# Shaping a minibinder for a cyclin-dependent kinase regulatory subunit

A histidine on a loop is the landmark of this site on a eukaryotic cyclin-dependent kinase regulatory subunit, where tyrosines, aliphatic side chains and acidic residues surround it. The binder is a two-helix, 66-residue miniprotein. All structures and binding outcomes here are computed, and none is measured.

Target sequence: MTHELAARIEYSEKYVDDTHEYRHVLLPKEMQRSLPDRLLAETEWRQLGVQQSRGWVHYAIHKPEPHILLFRRPLGTDPTTGRVNSSMEREAKEKYAQEMGQVRQ

Starting binder: NIIEELKELDKELLFLWAQVQIFKLKHVEPLPDQYRKEGEKLVEEISADIDNIKAKVKERIKKLSQ

Predicted structure:
């Protein structure tokens, strides 16, 4: 039933800033009529067939293309539990700073 | 080919649109009320301009695919 449609779901690469990591998930356009005009809870977007680790939050709707789901989660989110602790957050922010190559001091 | 390049451009425009929303969340929404509404208006205007550009790109892809 949804297996064929789930195989057509596209997942963007992750991108980051100093507080969050982000990702876009593009559903087939046929699924658009199944989408409510609101942000989806985790159980709801998983029922659509989206397969990704834990902690992702559907945070924005692009109204001209509502079949595109915009996700974010805090840096340092544990992908198995969806939770963040202070040591994981600190480590993730240090990695981000290192990857920016902007350590001047 | 040109169609594939235009599809990639459309994806980059979506990324830009998302960056504008992130700017709103990080820098506009925390502003005091006296400044927040103007920032929200600016974000809305920029977002709409990006959508107009995306529409032009998608129309061109459609024409070239015929």
């Amino acid at each position: 039933m949804t297996h064929e449609l789930a195989a057509r779901i596209e997942y963007s690469e992750k991108y980051v800033d100093d507080t969050h990591e982000y990702r876009h998930v593009l559903l087939p356009k046929e699924m658009q009529r199944s989408l409510p005009d609101r942000l989806l809870a985790e159980t709801e977007w998983r029922q659509l067939g989206v397969q990704q680790s834990r902690g992702w939050v559907h945070y924005a709707i692009h109204k001209p293309e509502p079949h595109i789901l915009l996700f974010r989660r805090p840096l340092g989110t544990d992908p198995t539990t969806g939770r963040v602790n202070s040591s994981m957050e600190r480590e993730a922010k240090e990695k981000y700073a290192q990857e920016m190559g902007q350590v001047r001091q | 080919n040109i169609i594939e390049e235009l599809k990639e451009l459309d994806k980059e425009l979506l990324f830009l649109w998302a960056q504008v929303q992130i700017f709103k969340l990080k820098h506009v929404e925390p502003l005091p009320d006296q400044y927040r509404k103007e920032g929200e208006k600016l974000v809305e205007e920029i977002s709409a301009d990006i959508d107009n550009i995306k529409a032009k790109v998608k129309e061109r892809i459609k024409k070239l695919s015929q």

The landmark is target His62, which both helices touch. Each round mutates the parent sequence, meaning the best design so far.

## Round 1

The binder gets lysine in place of Glu8, aspartate in place of Glu38 and arginine in place of Lys41, none of which steadily touches the target. This variant is predicted to bind more avidly than the parent sequence, and all three mutations carry forward. The new side chains make no steady contact either, so contacts do not explain the gain.

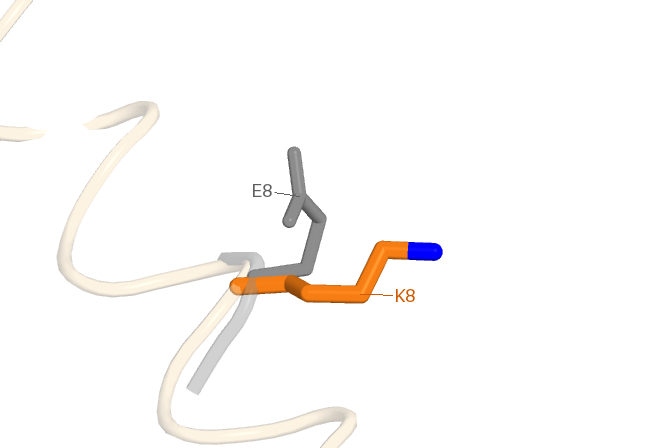
Lysine in place of binder Glu8, with no target residue near enough to draw; close-ups show old side chains gray, new ones orange and target residues blue. Here and below, any dashes link polar atoms that lie close in one sampled model; some don't hold up in repeat predictions, and the text doesn't count them.

## Round 2

Glutamate goes in place of both Asp10, which sits near target Glu65, and Lys11, which salt-bridges target Glu10. The predicted effect is strongly affinity-reducing. Position 10 still faces a like charge, the bridge disappears, and binder Lys26 loses a hydrogen bond to target Thr19. Extra negative charge probably suits this acidic neighborhood poorly.

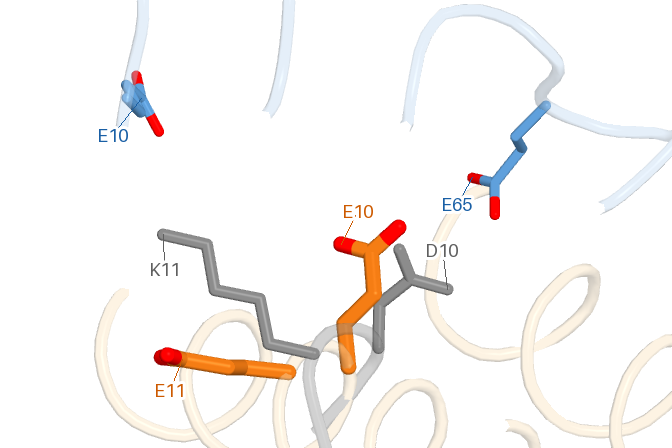
Glutamates in place of binder Asp10 and Lys11, with target Glu10 and Glu65.

## Round 3

Next come aspartate in place of Leu14, which packs against target His24, His62 and Ile68, and glutamine in place of Lys26, which salt-bridges target Asp17 and Asp18. Computed binding is far weaker than the parent's. No reliable docking emerges, plausibly because a charge enters a nonpolar contact just as the bridges go.

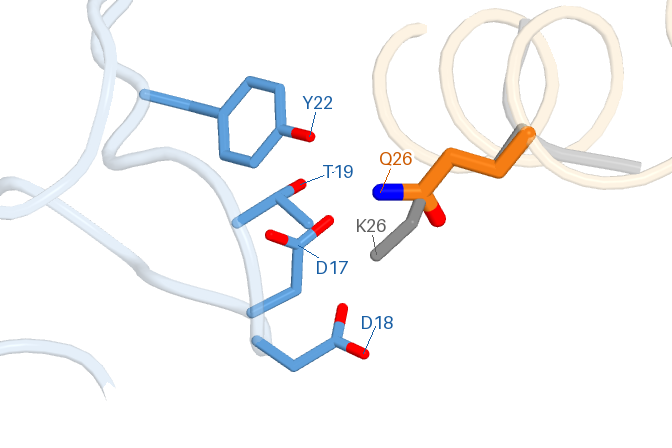
Glutamine in place of binder Lys26, overlaid on the earlier pose, with target Asp17, Asp18 and Thr19.

## Round 4

Given leucine in place of Phe15 and valine in place of Ile22, which rest on target Tyr15 and Tyr22 respectively, the binder is predicted to bind much worse. Both replacements keep those partners. Smaller side chains may cover the rings less well, though the contacts alone do not explain the drop.

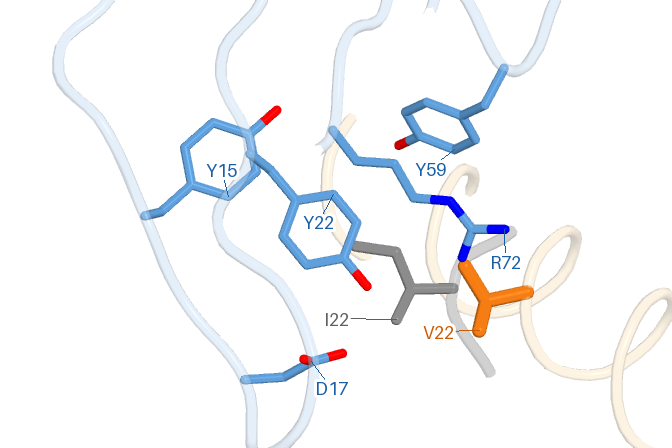
Valine in place of binder Ile22, with target Tyr15, Tyr22 and Tyr59.

## Round 5

This round puts alanine in place of Lys11, the partner of target Glu10, and threonine in place of Lys54, which lies against target His62 and salt-bridges Glu65. The variant is expected to bind far less avidly. Neither replacement holds a steady contact, and binder Asp51 stops packing against His62. The short, neutral side chains presumably lack both reach and charge.

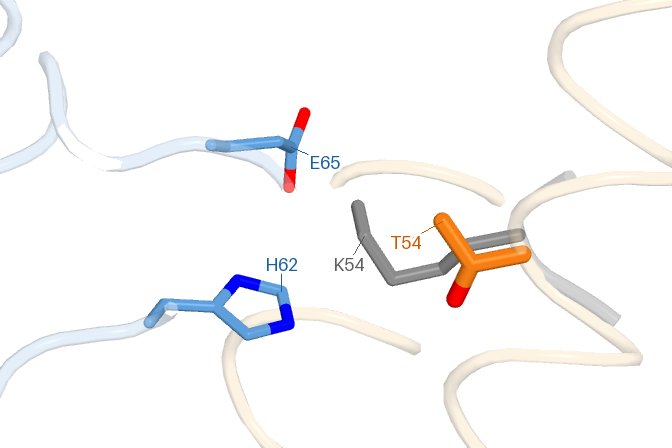
Threonine in place of binder Lys54, with target His62 and Glu65.

## Round 6

The residues on target Tyr15 and Tyr22 change again, with methionine in place of Phe15 and valine in place of Ile22. The pair is predicted to reduce affinity. Methionine reaches target Tyr15 and His24, but binder Asp51 and Lys54 stop packing against His62, and Lys26 loses its bridge to target Asp17. Only position 15 differs from round 4, so the milder loss suggests methionine fits better than leucine.

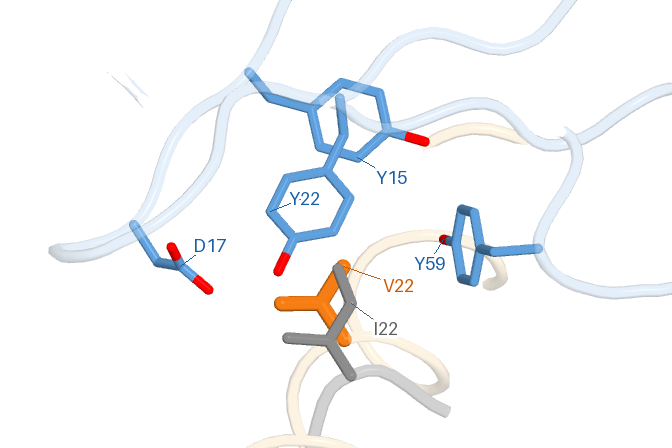
Valine in place of binder Ile22, with target Tyr15, Asp17 and Tyr22.

## Round 7

Here the binder has glutamine in place of Trp17, which covers target His62 and Leu70, and tyrosine in place of Ile22, which touches target Tyr22. Modelled binding falls far below the parent's. The complex has no dependable arrangement; losing the broad indole ring or crowding position 22 could be responsible.

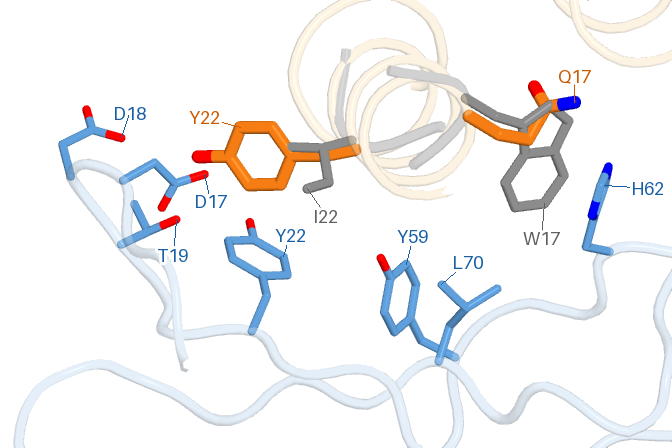
Glutamine in place of binder Trp17 and tyrosine in place of Ile22, overlaid on the earlier pose, with target Tyr22, His62 and Leu70.

## Round 8

Glutamate goes in place of Phe15, alanine in place of Lys54 and methionine in place of Lys58. The phenylalanine rests on target Tyr15, and both lysines salt-bridge target Glu65. With these mutations the binder is expected to bind much worse. Its placement becomes uncertain, perhaps because an aromatic contact and the charge pairing vanish together.

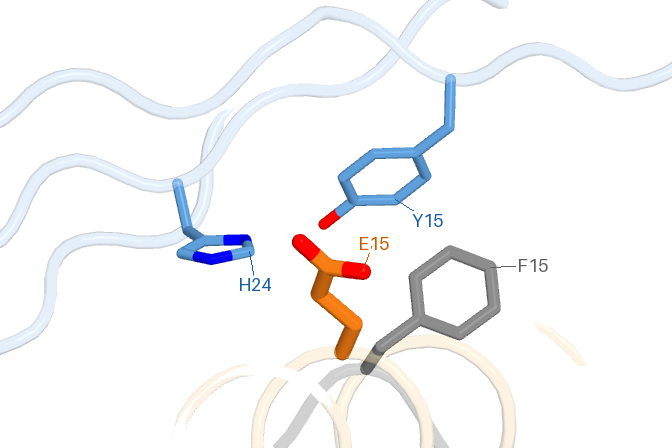
Glutamate in place of binder Phe15, with target Tyr15 and His24.

## Round 9

Now we have tyrosine in place of Phe15, the neighbor of target Tyr15, and isoleucine in place of Lys58, a partner of target Glu65. The variant is predicted to bind less avidly. The new tyrosine touches target Ser12, Tyr15 and His24, while isoleucine has no steady contact. The lost salt bridge may outweigh the broader packing.

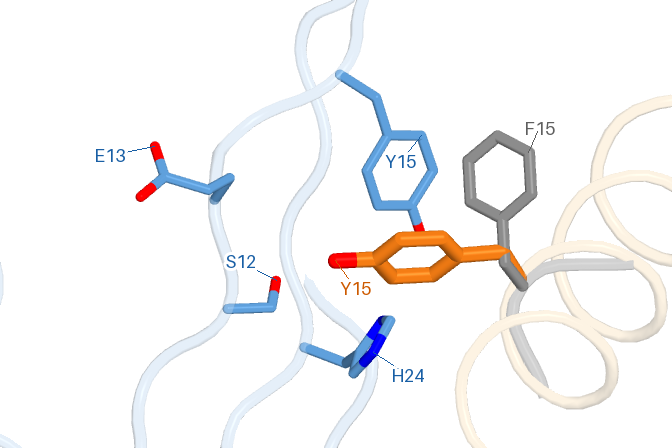
Tyrosine in place of binder Phe15, with target Ser12, Tyr15 and His24.

## Round 10

The mutations are proline in place of Lys11, threonine in place of Leu14 and proline in place of Ala18. Lys11 pairs with target Glu10, Leu14 meets target His24, His62 and Ile68, and Ala18 grazes target Tyr15, Tyr59 and Leu70. The computed effect is a steep loss of affinity. No convincing complex forms, probably in part because prolines interrupt helical hydrogen bonding.

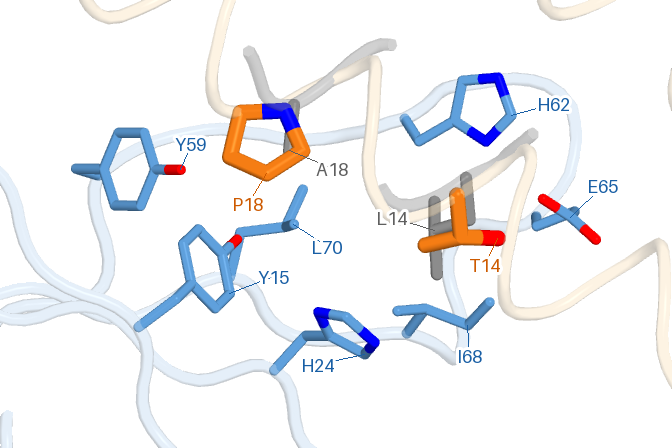
Threonine in place of binder Leu14 and proline in place of Ala18, overlaid on the earlier pose, with target Tyr15, His24, Ile68 and Leu70.

## Round 11

This variant carries histidine in place of Leu14, beside target His24, His62 and Ile68, and valine in place of Ile22, beside target Tyr22. Its predicted binding is much weaker, with no settled docking. Variants with valine at 22 dock in earlier rounds, which points toward the polar histidine as the greater problem.

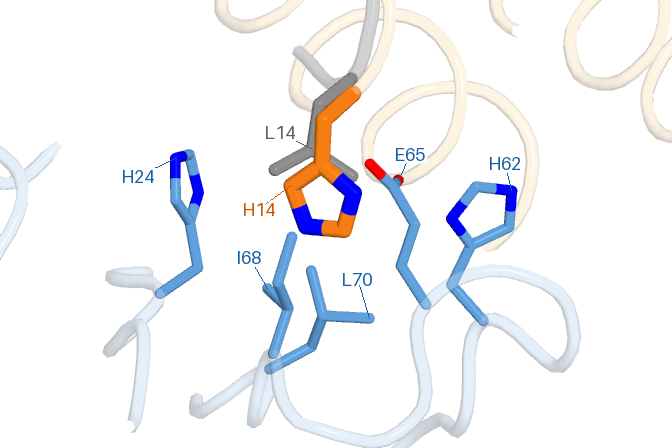
Histidine in place of binder Leu14, overlaid on the earlier pose, with target His24, His62 and Ile68.

## Round 12

Proline goes in place of Leu14, arginine in place of Gln19 and tyrosine in place of Lys26. These positions respectively pack near target Ile68, brush target Tyr15 and bridge target Asp17 and Asp18. The binder is expected to bind far worse. No trustworthy pose appears, as might follow from a distorted helix and lost salt bridges.

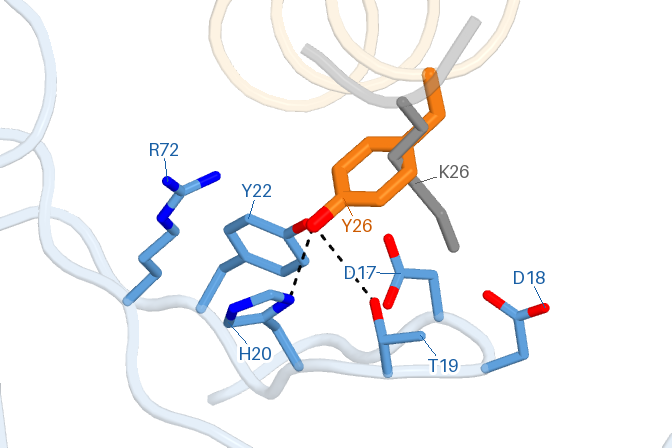
Tyrosine in place of binder Lys26, with target Asp17, Asp18 and Thr19.

## Round 13

The binder receives phenylalanine in place of Leu14, which contacts target His24, His62 and Ile68, and valine in place of Ile53, which has no steady target contact. This variant is predicted to bind more avidly and becomes the parent sequence. Phenylalanine keeps those partners and adds target Leu70, although binder Lys11 loses its salt bridge. A larger nonpolar ring probably fills the space better, but the accompanying valine is not tested separately.

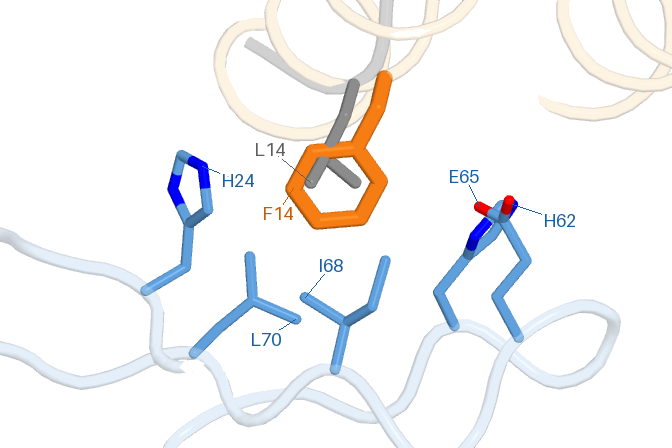
Phenylalanine in place of binder Leu14, with target His24, His62, Ile68 and Leu70.

## Round 14

Lysine goes in place of Trp17, now against target Ile61, His62 and Leu70, and arginine in place of Lys54, against target His62 and Glu65. The predicted effect is sharply affinity-reducing, and docking is unreliable. Since arginine preserves the charge, losing tryptophan seems the likelier cause.

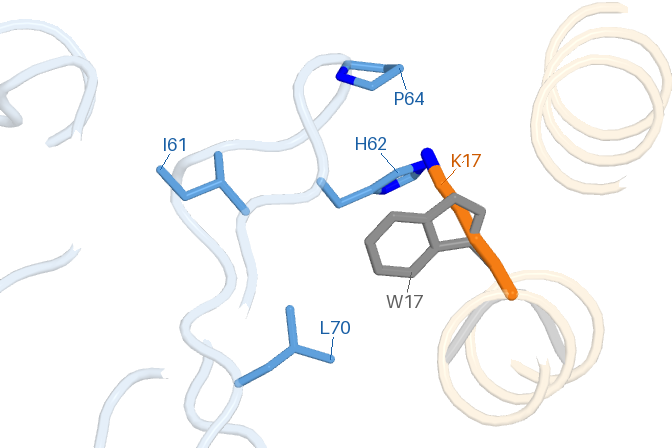
Lysine in place of binder Trp17, overlaid on the earlier pose, with target Ile61, His62 and Leu70.

## Round 15

This round has methionine in place of Phe15, on target Tyr15, and valine in place of Ala18, which only skims target Tyr15 and Leu70. Modelled binding is stronger than the parent's, so both carry forward. Methionine retains its contact, and valine packs firmly against both neighbors. Valine may fill a gap that flexible methionine accommodates; round 6 shows that methionine does not guarantee a gain.

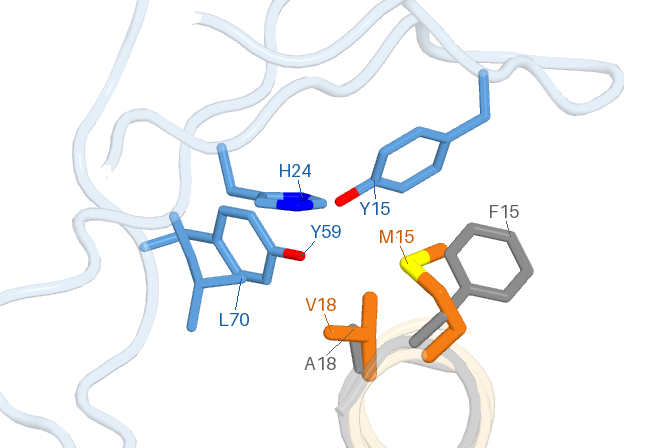
Methionine in place of binder Phe15 and valine in place of Ala18, with target Tyr15 and Leu70.

## Round 16

Given serine in place of Asp10, near target Glu65, and phenylalanine in place of Trp17, on target Ile61, His62 and Leu70, the binder is predicted to bind much worse. Serine removes the like-charge pairing, but phenylalanine touches only His62, and binder Asp51 stops packing there. The smaller ring apparently cannot span this patch.

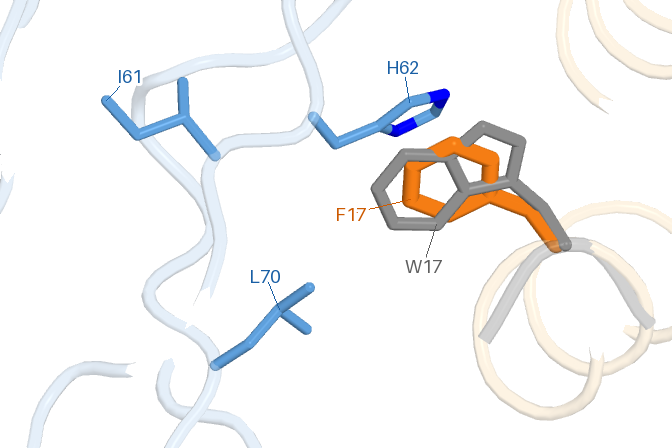
Phenylalanine in place of binder Trp17, with target Ile61, His62 and Leu70.

## Round 17

Tyrosine goes in place of Leu25, which rests on target Tyr59, and glutamine in place of Lys26, which salt-bridges target Asp17 and Asp18. The variant is expected to bind less avidly. Tyrosine keeps the packing and hydrogen-bonds to the Tyr59 backbone, glutamine hydrogen-bonds to both aspartates, and binder Trp17 loses target Ile61. Neutral hydrogen bonds may be a poor trade for salt bridges here.

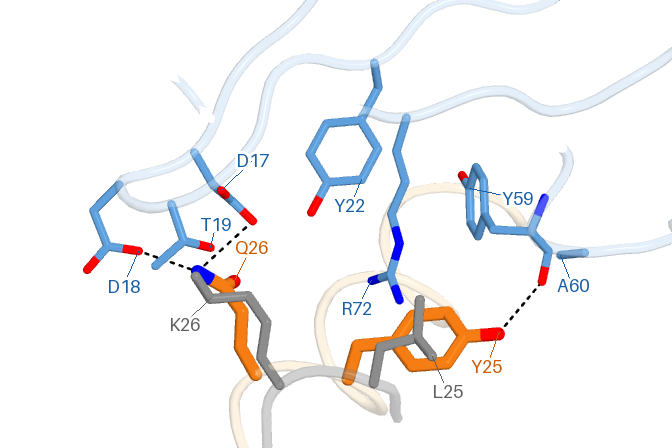
Tyrosine in place of binder Leu25 and glutamine in place of Lys26, with target Asp17, Asp18 and Tyr59.

## What this target wants

The best design comes from round 15 and includes the mutations of rounds 1 and 13. It has a confidently modelled interface and is predicted to bind far better than the starting binder.

Final binder: NIIEELKKLDKELFMLWVQVQIFKLKHVEPLPDQYRKDGERLVEEISADIDNVKAKVKERIKKLSQ

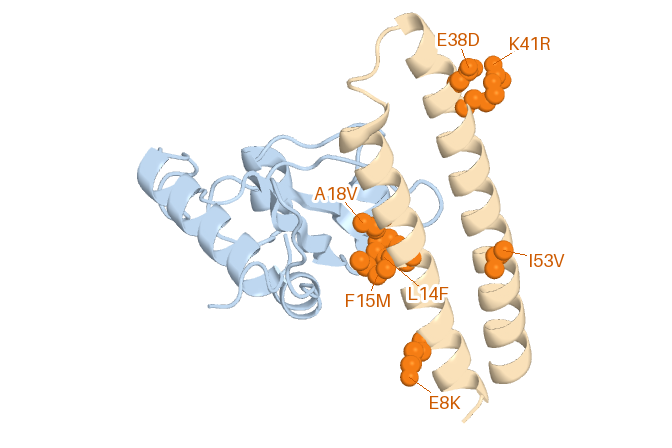
The final complex, with the target pale blue, the binder pale orange and side chains that differ from the start as orange spheres.

The predictions favor a nonpolar core on the first helix. Binder Phe14 meets target His24, His62, Ile68 and Leu70, while Trp17 spans target Ile61, His62 and Leu70. Binder Met15 and Val18 share target Tyr15, and Ile22 and Leu25 cover target Tyr22 and Tyr59.

Around that core they favor positive charge, with binder Lys26 facing target Asp17 and Asp18, and Lys54 and Lys58 facing target Glu65. Binder Asp51 adds a hydrogen bond to target His62.

Because the mutations come in groups, individual blame is an inference. Still, the predictions argue against polar residues at binder position 14, anything smaller than tryptophan at 17, prolines in the contact helix, and neutralizing the lysines that meet the acidic loops.